# Interface edits in a nanobody designed against isoprenyl transferase

The starting design is a nanobody (VHH) whose three CDR loops sit against a largely helical, arginine-rich patch of its target, an isoprenyl transferase. All structures are computed, and every outcome comes from comparing predicted interfaces, not from measurement.

Target sequence: MPTETSESTQPTIDPKDLPSAQRPRHIAIIMDGNGRWAEAQGLPRIFGHRNGIRSVRAVVEEGCRIGLGQLTLYCFSSENWKRPQRELRFLFRLLRHFLIVERSELMEQNVRLTMIGRREGLPEDVLVEYDRTAAMTAGNSGMTLCLAVNYGARAEIAEAARRLARDAVAGVIDPGSVDEAAFSSYLSTAGMPDPDLLIRTAGEMRLSNYLLWQVSYAELHVTEVLWPDFRAEHLRRAVLDYARRPRKFGGLPGRSPTEGAV

Starting nanobody: QVQLVESGGGLVQAGGSLRLSCAASGLTLDINVNGWFRQAPGKEREFVAAINLLDDTHYADSVKGRFTISRDNSKNTQYLQMNSLKPEDTAVYYCAAGDSDEPRSIGGYDYWGQGTQVTVSS

Folding the sequences together gives this model.
């Protein structure tokens, strides 16, 4: 009869210890549920947005810890312009705040900051602080933190098509040679790996005009957790869920000869 | 590391004006509720003015129409413009910041300045 044991709980594998072939390289997140969180607390919606910054910080830190290559966050969709102007002003204050207060931590963690979406219509003070933090972090070689701000996938695809058409008329590209790789090079995410895992919080099962081209082969993880309650443990759980799934590229499990680097 | 520093207090004659400033460091004012409170000798600290996350302003009845709260987000500074000052406005004025949905309540503020003296002579 063993008694005096200092036994810890049954261990769950740490995502950082997963084989590279079982880890997502790029996680994209739809951060939903801020309004519902605030409502459940009897608070105005903006308190949910404010509290959601804690969750952003947590996933950035955990993404770095587990060796994630890219984390893309849906910060502000092009559809969000329909919200009351007072809420919009506060959302942009939060974004500006994040850009300023996190810049030293992003440097310490070797994180490179980038943004996708349209700059037009964004407040000038937000753009100034974005450009400053992006320039500061541009040489970093760790995780890429990509913020989707004023982003809509349909508009991105339409703009890519327009640019491609102009290049074809100008003789820069042969229309007959255009394939998926060529088209991808016209998207805002040109040069970035596609997401392997798309997480949506707050129990909703939809894409909301997010990365429509890029998520074609992504695994989907939907959680009931509201964004302000999302923590490092929830990210780890999503990664472990991803790791248990069959190969995602249409092949039969165990058929691919590809070996991932560690 | 959060620091709120008031300035702009002093002696002024009744009917005059003063503008108080509160500069913040270690805290971003425009994502917090900002407030002003005052304490006269022998009295409890009382609410004066607040500006919430949506820029709604709130005023004590005794100062409404005479005082205006504002903030300059580029300088991370809030202001209290005090016009038509009366001797009963004499107090130490404190700026405060917090995340409460109750802008009039002292308990809703986590950070406080050191105070600045305002004296209104008759």
């Amino acid at each position: 009869m063993p008694t005096e044991t200092s036994e810890s709980t049954q261990p769950t594998i740490d995502p950082k210890d997963l084989p590279s072939a079982q880890r997502p390289r790029h996680i994209a997140i739809i951060m939903d549920g801020n309004g519902r969180w605030a409502e459940a607390q009897g608070l105005p919606r903006i308190f949910g947005h404010r509290n959601g910054i804690r969750s952003v910080r947590a996933v950035v830190e955990e993404g770095c810890r587990i060796g994630l290559g890219q984390l893309t966050l849906y910060c502000f969709s092009s559809e969000n312009w329909k919200r009351p102007q007072r809420e919009l002003r506060f959302l942009f204050r939060l974004l500006r705040h994040f850009l300023i207060v996190e810049r030293s931590e992003l440097m310490e963690q070797n994180v490179r900051l980038t943004m996708i979406g349209r700059r037009e219509g964004l407040p000038e003070d937000v753009l100034v602080e974005y450009d400053r933090t992006a320039a500061m972090t541009a040489g970093n070689s760790g995780m890429t933190l990509c913020l989707a701000v004023n982003y809509g996938a349909r508009a991105e695809i339409a703009e890519a098509a327009r640019r491609l058409a102009r290049d074809a008329v100008a003789g820069v590209i042969d229309p007959g040679s255009v394939d998926e790789a060529a088209f991808s090079s016209y998207l805002s995410t040109a040069g970035m790996p596609d997401p392997d895992l798309l997480i949506r919080t707050a129990g909703e099962m939809r894409l909301s005009n997010y990365l429509l081209w890029q998520v074609s082969y992504a695994e989907l993880h939907v959680t009931e957790v509201l964004w302000p309650d999302f923590r490092a443990e929830h990210l780890r759980r999503a990664v472990l869920d991803y790791a248990r799934r069959p190969r995602k590229f249409g092949g039969l499990p165990g058929r691919s000869p590809t070996e991932g680097a560690v | 590391q959060v620091q709120l520093v008031e300035s702009g207090g002093g002696l002024v004659q009744a009917g005059g004006s003063l503008r108080l400033s509160c500069a913040a460091s270690g805290l971003t004012l425009d994502i917090n509720v900002n407030g002003w409170f005052r304490q006269a000798p022998g009295k409890e600290r009382e609410f004066v003015a607040a500006i919430n996350l949506l820029d709604d302003t709130h005023y004590a009845d005794s100062v409404k129409g005479r005082f205006t709260i504002s903030r300059d987000n580029s300088k991370n500074t809030q202001y209290l413009q005090m016009n038509s000052l009366k001797p009963e406005d004499t107090a130490v004025y404190y700026c405060a910041a917090g995340d409460s949905d109750e802008p009039r309540s002292i308990g809703g503020y986590d950070y406080w300045g050191q105070g600045t003296q305002v004296t209104v002579s008759s």

Numbering is sequential along each chain and follows no antibody scheme. At the centre of the interface, binder Ile31 and Leu53 cover a hydrophobic surface formed by target Ile46, Phe47, Phe90 and Leu94. Around it, binder Asp55, Asp56 and Asp99 form salt bridges with target Arg93, Arg86 and Arg50, respectively. Each trial modifies the best design so far.

## Trial 1: Asp30Phe/Asn32Val/Leu53Thr/Asp99Glu

In CDR1, Asp30 rests against target Arg93 and Asn32 hydrogen-bonds to target Arg50. Leu53 in CDR2 covers target Ile46, Phe47 and Phe90, while Asp99 in CDR3 pairs with target Arg50. Changing all four is predicted to be very harmful. No reliable pose emerges, so lost hydrophobic bulk and lost hydrogen bonding are only possible causes.

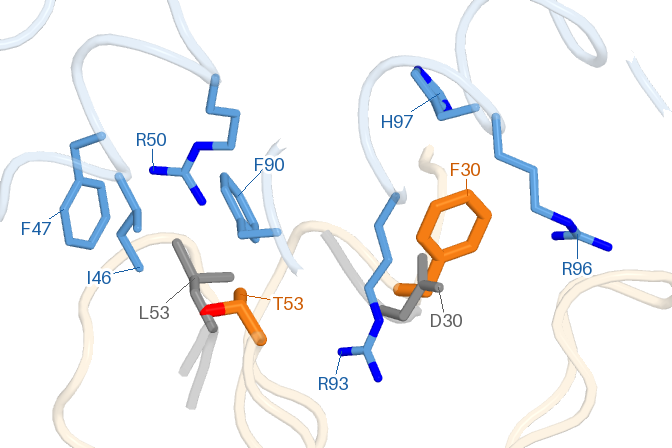
Leu53Thr and Asp30Phe near target Ile46, Phe47, Phe90 and Arg93, with old side chains gray, new ones orange and target residues blue. In every panel, a dashed line is a polar contact in that particular model; the description keeps to bonds found in a majority of the models.

## Trial 2: Asp30Gly/Asp99Ser

These edits remove two binder carboxylates, one lying against target Arg93 and the other paired with target Arg50. Predicted affinity rises, and both edits are carried forward. Gly30 and Ser99 now make backbone hydrogen bonds with those respective arginines, and binder Asn73 replaces binder Ile31 against target Arg93. Smaller side chains may let the loops settle more favorably, though neither edit is tested alone.

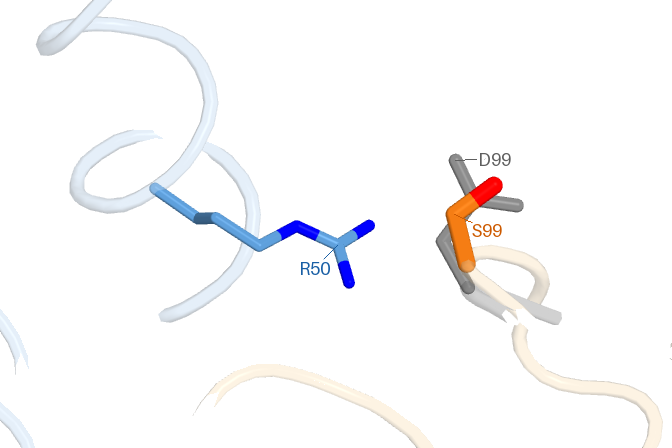
Asp99Ser beside target Arg50.

## Trial 3: Leu54Phe/Asp101Gly

Leu54 in CDR2 contacts target Ile46 and Arg86, and Asp101 in CDR3 lies over target Pro44 and Phe47. Computed binding goes down sharply, and the nanobody cannot be placed with confidence. The aromatic ring might crowd its site, or glycine might leave CDR3 too flexible.

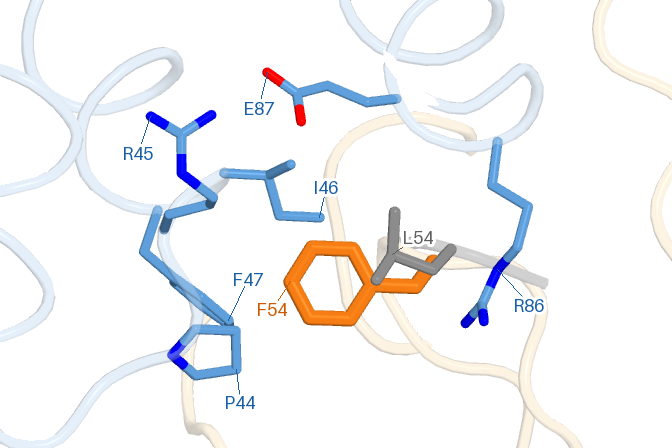
Leu54Phe laid onto the earlier pose, near target Ile46, Arg86 and Glu87.

## Trial 4: Thr28Ser/Asp101Ile

Thr28 in CDR1 touches and hydrogen-bonds to target His97, while Asp101 meets target Pro44 and Phe47. The pair of edits is expected to hurt. Ser28 keeps both interactions, and Ile101 lies against target Leu43 and Phe47. Elsewhere, binder Asp55 loses a salt bridge to target Arg89, and binder Asn73 and Ser99 lose their arginine contacts, so the cost may be indirect.

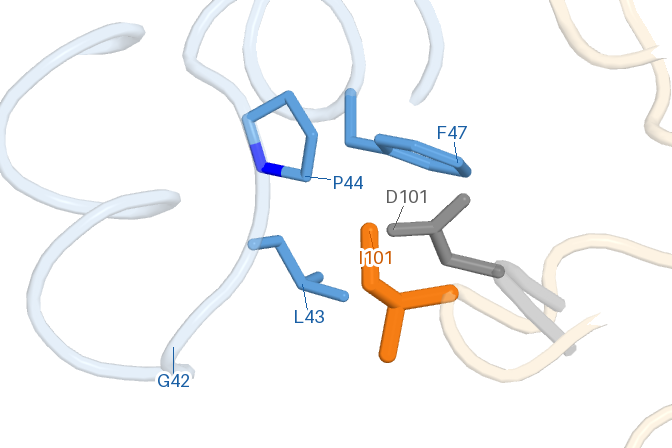
Asp101Ile with target Leu43, Pro44 and Phe47.

## Trial 5: Ser99Asp/Gly107Ser

Both edits fall in CDR3, where Ser99 has a backbone hydrogen bond with target Arg50 and Gly107 makes no consistent contact. Predicted affinity falls. Asp99 regains its salt bridge with target Arg50, but the one between binder Asp55 and target Arg89 disappears. Restoring one ion pair may cost another, although an effect of Ser107 on loop shape is also possible.

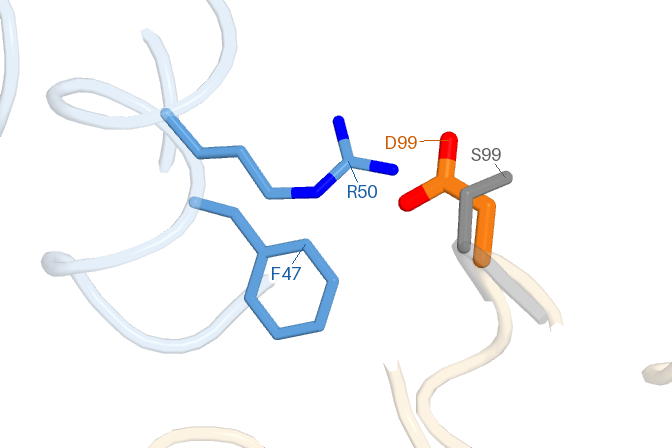
Ser99Asp beside target Phe47 and Arg50.

## Trial 6: Thr28Ile/Gly30Asp/Leu54Val/Asp55Ser

Thr28 and Gly30 hydrogen-bond with target His97 and Arg93, respectively. Leu54 touches target Ile46 and Arg86, and Asp55 pairs with target Arg89 and Arg93. Together the edits are predicted to destabilize the complex severely, leaving no dependable pose. Removing a hydroxyl and a carboxylate that both had partners plausibly contributes.

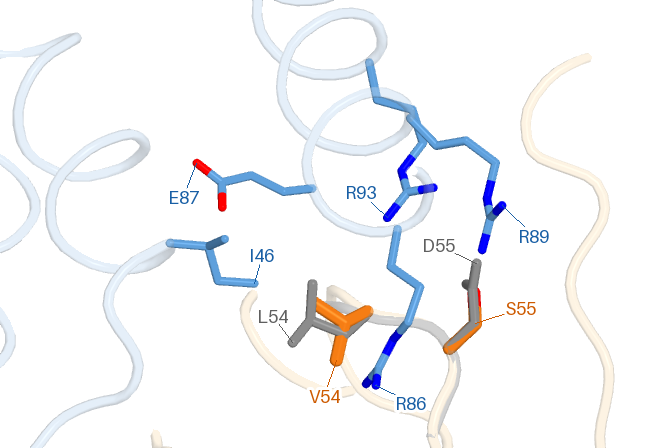
Leu54Val and Asp55Ser laid onto the earlier pose, near target Ile46, Arg86, Arg89 and Arg93.

## Trial 7: Ile31Phe/Asn32Asp/Leu53Asn/Leu54Ala

Ile31 nestles among target Arg50, Phe90, Leu94 and His97, while Asn32 now only grazes that arginine. The two binder leucines together cover target Ile46, Phe47, Arg86 and Phe90. Predicted affinity falls steeply, and the binding position becomes uncertain. A likely reason is disruption of the hydrophobic centre, with a bulky ring added in CDR1 and nonpolar surface stripped from CDR2.

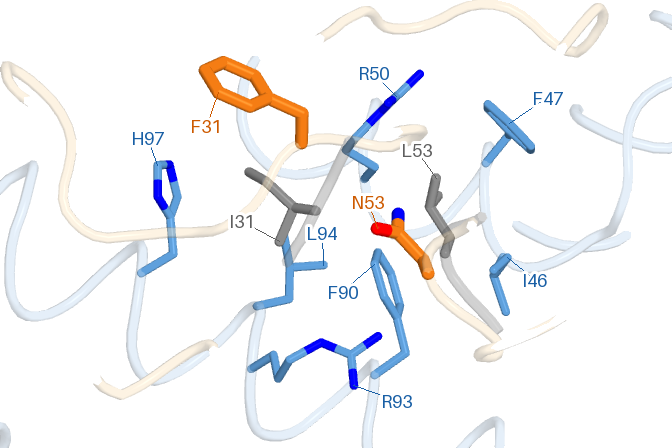
Leu53Asn and Ile31Phe laid onto the earlier pose, near target Ile46, Phe47, Phe90 and Leu94.

## Trial 8: Thr28Ser/Leu54Ile

Two conservative edits alter Thr28, which hydrogen-bonds to target His97, and Leu54, which lies against target Ile46 and Arg86. The combination is predicted to be strongly harmful. Both new residues touch the same neighbors, but Ser28 lacks the hydrogen bond, and binder Asp55 loses its bridge to target Arg89. Isoleucine branches close to the backbone and may shift CDR2, though these modest changes do not fully explain so large an effect.

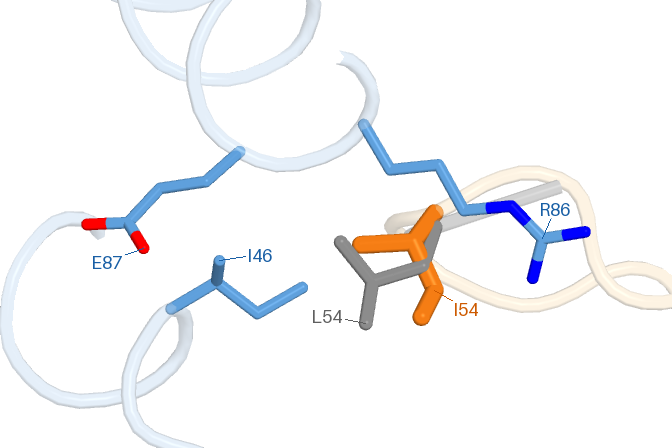
Leu54Ile with target Ile46, Arg86 and Glu87.

## Trial 9: Ile31Met/Leu53Glu

Ile31 and Leu53 share target Phe90 and cover the hydrophobic residues on either side of it. With methionine and glutamate in their places, computed binding goes far down. No trustworthy pose remains. Burying a charge against nonpolar side chains is probably costly, but methionine may contribute too.

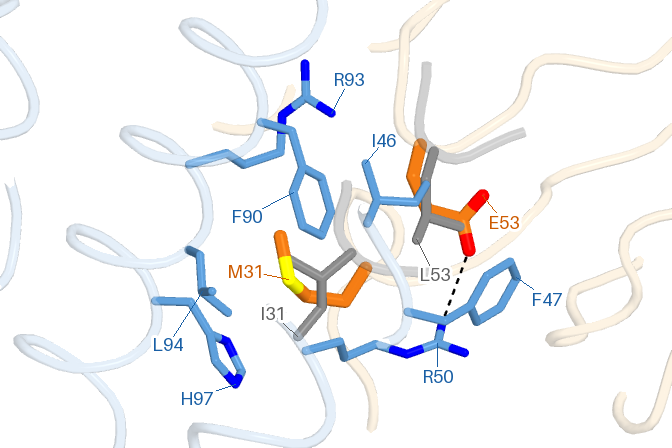
Leu53Glu and Ile31Met with target Ile46, Phe47, Phe90 and Leu94.

## Trial 10: Leu54Ser/Ser100Arg

Leu54 contacts target Ile46 and Arg86, whereas Ser100 in CDR3 only brushes target Phe47. The edits are predicted to be harmless but bring no clear gain and are not kept. Ser54 retains only the contact with target Arg86, and Arg100 stays peripheral. Target Arg50 hydrogen-bonds with binder Asn32 in place of binder Ser99. Position 54 apparently does not need a large hydrophobic side chain.

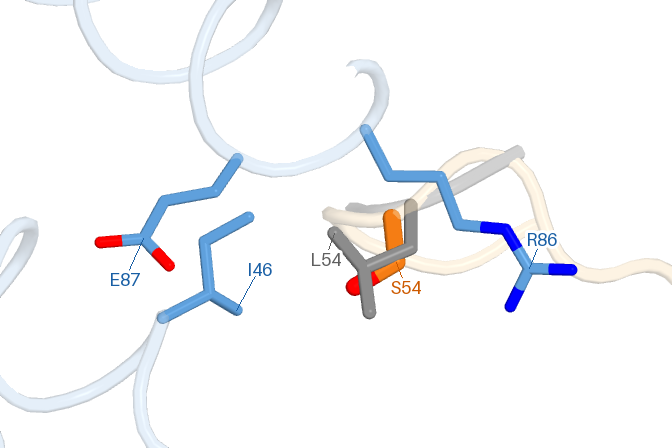
Leu54Ser with target Ile46, Arg86 and Glu87.

## Trial 11: Gly30Leu/Ser99Ala

Gly30 and Ser99 make backbone hydrogen bonds with target Arg93 and Arg50, respectively. Their replacement is predicted to destabilize the complex. Both bonds vanish: Leu30 leans on target Arg93, and Ala99 only skims target Phe47. Binder Ile31 replaces binder Asn73 against target Arg93, and binder Asn32 gains a hydrogen bond to target Arg50, but these exchanges seem not to compensate.

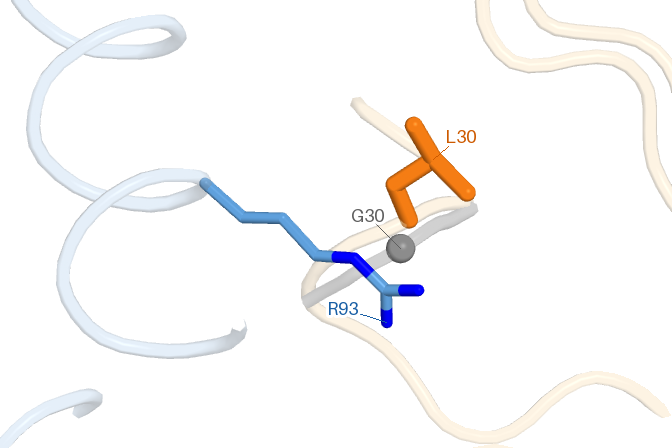
Gly30Leu beside target Arg93.

## Trial 12: Ile31Thr/Asp101Met

Ile31 sits against target Arg50, Phe90, Leu94 and His97, and Asp101 against target Pro44 and Phe47. The edits are expected to hurt greatly, and the pose is unresolved. Threonine may be too small and polar for the central site, although the loss of Asp101 could also matter.

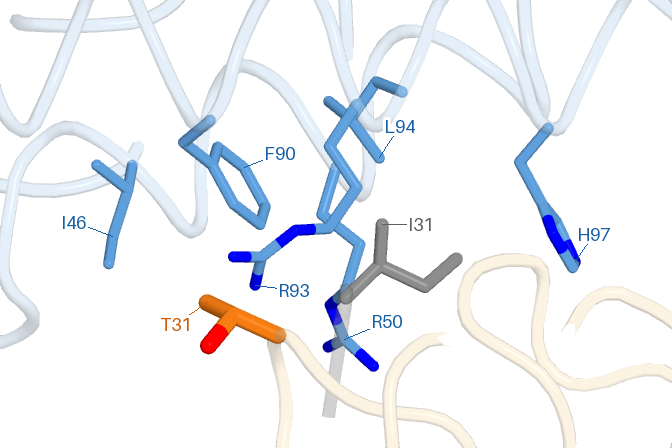
Ile31Thr among target Arg50, Phe90, Leu94 and His97.

## Trial 13: Thr28Lys/Ile31Arg

Positive charges replace Thr28, the partner of target His97, and Ile31, which covers target Phe90 and Leu94. Predicted affinity falls by a wide margin, with no convincing placement of the nanobody. Long cationic side chains probably suit neither the hydrophobic centre nor the target arginines around it.

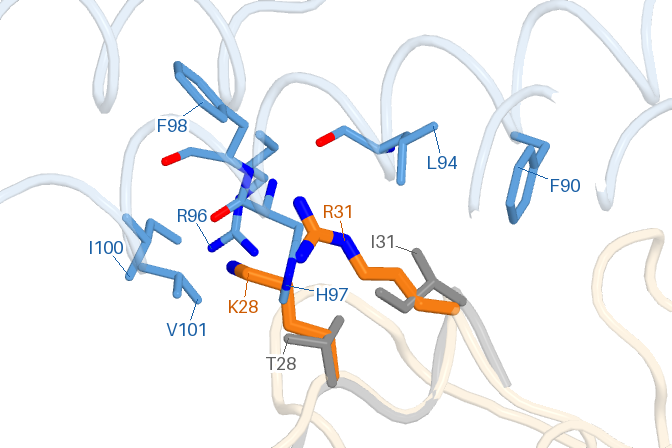
Ile31Arg and Thr28Lys laid onto the earlier pose, near target Phe90, Leu94, Arg96 and His97.

## Trial 14: His58Tyr/Glu102Lys

Neither His58 in CDR2 nor Glu102 in CDR3 has a lasting contact with the target. The edits are predicted to be helpful, and both join the best design so far. Tyr58 and Lys102 also lack steady partners, while binder Asp101 gains a contact with target Leu43. The contacts do not clearly explain the gain, which may reflect loop conformation.

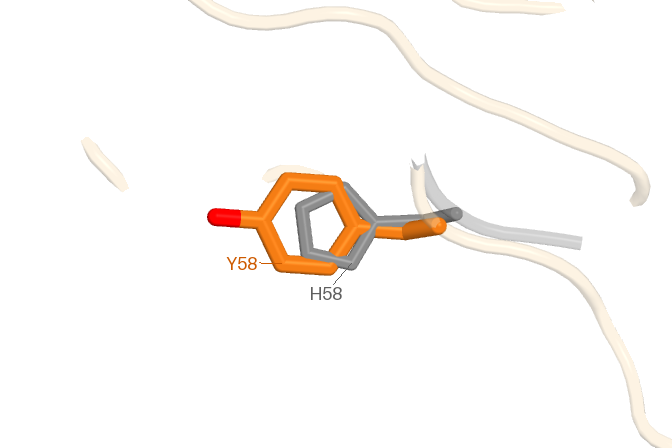
His58Tyr, with no target residue close enough to be drawn.

## Trial 15: Gly30Asn/Asn32Asp

In the best design so far, Gly30 has its backbone hydrogen bond with target Arg93, and Asn32 hydrogen-bonds to target Arg50. Computed binding goes down markedly. The nanobody adopts a different pose, in which Asn30 keeps the backbone bond but Asp32 pairs with target Arg93 and hydrogen-bonds to target His97. The new charge may draw CDR1 into an arrangement that suits the rest of the interface poorly.

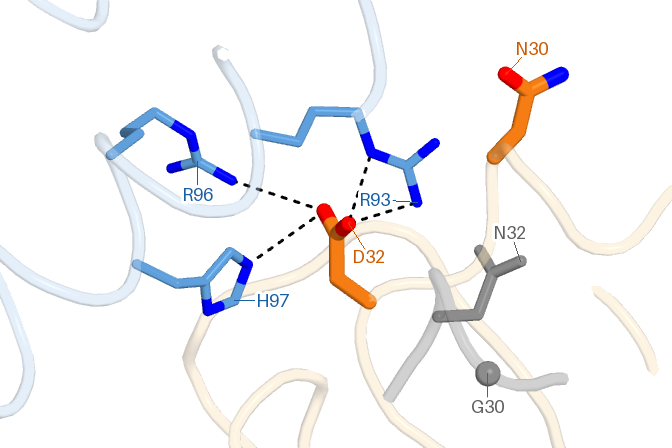
Asn32Asp and Gly30Asn near target Arg93, Arg96 and His97, with the old binder laid onto the new pose.

## Trial 16: Gly30Asp/Asn52Asp/Leu53Met/Leu54Gln

Gly30 bonds with target Arg93, and Asn52 in CDR2 has no regular partner. Leu53 covers target Ile46, Phe47 and Phe90, while Leu54 here touches target Ile46, Arg86 and Glu87. The four edits are predicted to stabilize the complex and are carried forward.

Met53 keeps leucine's contacts and also reaches target Arg50. Gln54 stays against target Ile46 and makes a backbone hydrogen bond with target Arg86. Asp30 retains the backbone bond with target Arg93 and also rests against it, whereas Asp52 remains unengaged. Binder Asn73 and Asp101 lose contact with target Arg93 and Pro44, respectively. Flexible methionine may fill the centre better, and added negative charge may complement the basic surface, but no single edit can be credited.

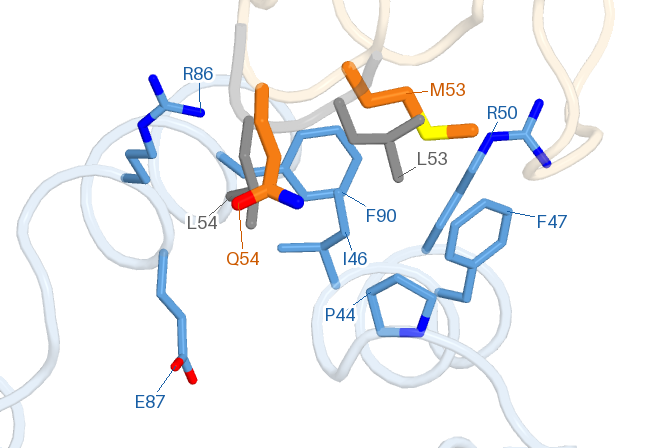
Leu53Met and Leu54Gln with target Ile46, Phe47, Arg50, Arg86 and Phe90.

## Trial 17: Met53Leu/Asp56Phe

Met53 spans target Ile46, Phe47, Arg50 and Phe90, and its CDR2 neighbor Asp56 forms a salt bridge with target Arg86. This pair of edits is predicted to be harmful. Leu53 does not reach target Arg50, and Phe56 lies against target Arg86 without the ion pair. Binder Asp30 loses its backbone bond, while binder Asp101 regains target Pro44. Either the shorter reach or the missing charge could account for the decline.

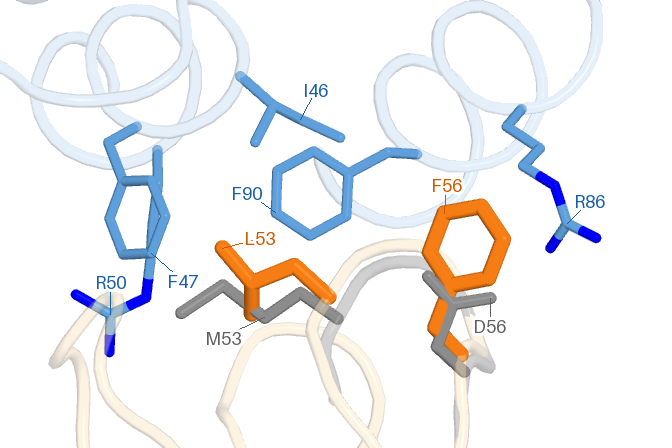
Met53Leu and Asp56Phe with target Ile46, Phe47, Arg50, Arg86 and Phe90.

## The overall best design and what the target favors

The best design comes from trial 16: QVQLVESGGGLVQAGGSLRLSCAASGLTLDINVNGWFRQAPGKEREFVAAIDMQDDTYYADSVKGRFTISRDNSKNTQYLQMNSLKPEDTAVYYCAAGSSDKPRSIGGYDYWGQGTQVTVSS

It carries Asn52Asp/Leu53Met/Leu54Gln/His58Tyr/Asp99Ser/Glu102Lys, with position 30 back at its original aspartate. Its predicted binding is far stronger than that of the starting design, and its interface is modelled with confidence.

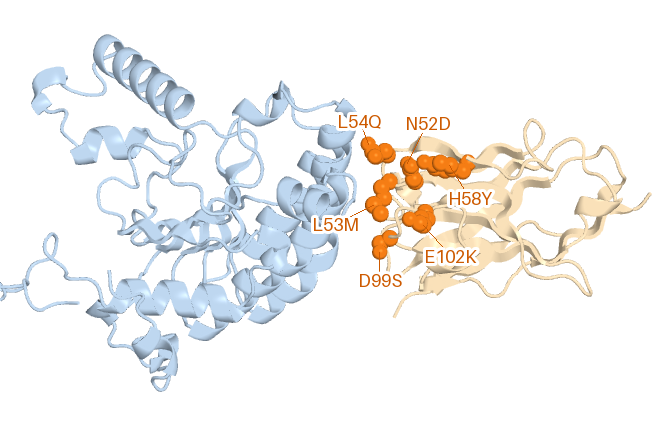
The whole final complex, with the target pale blue, the binder pale orange and side chains that differ from the start as orange spheres.

The predictions favor a hydrophobic centre, with binder Ile31 and Met53 covering target Ile46, Phe47, Phe90 and Leu94. Leucine also fits position 53. Around this centre they favor well-placed polar groups: binder Thr28 at target His97, neutral Asn32 at target Arg50, Asp55 at target Arg89 and Arg93, and Asp56 at target Arg86. Binder position 30 accepts glycine or aspartate, and position 54 accepts leucine, serine or glutamine. Not every target arginine appears to need an acidic partner, since the better designs carry serine at binder position 99.

The predictions disfavor polar or charged residues at binder positions 31 and 53, aspartate at 32, aromatic or beta-branched residues at 54, and replacement of Thr28, Asp55, Asp56 or Asp101. Each of these cautions is inferred from edits made in combination.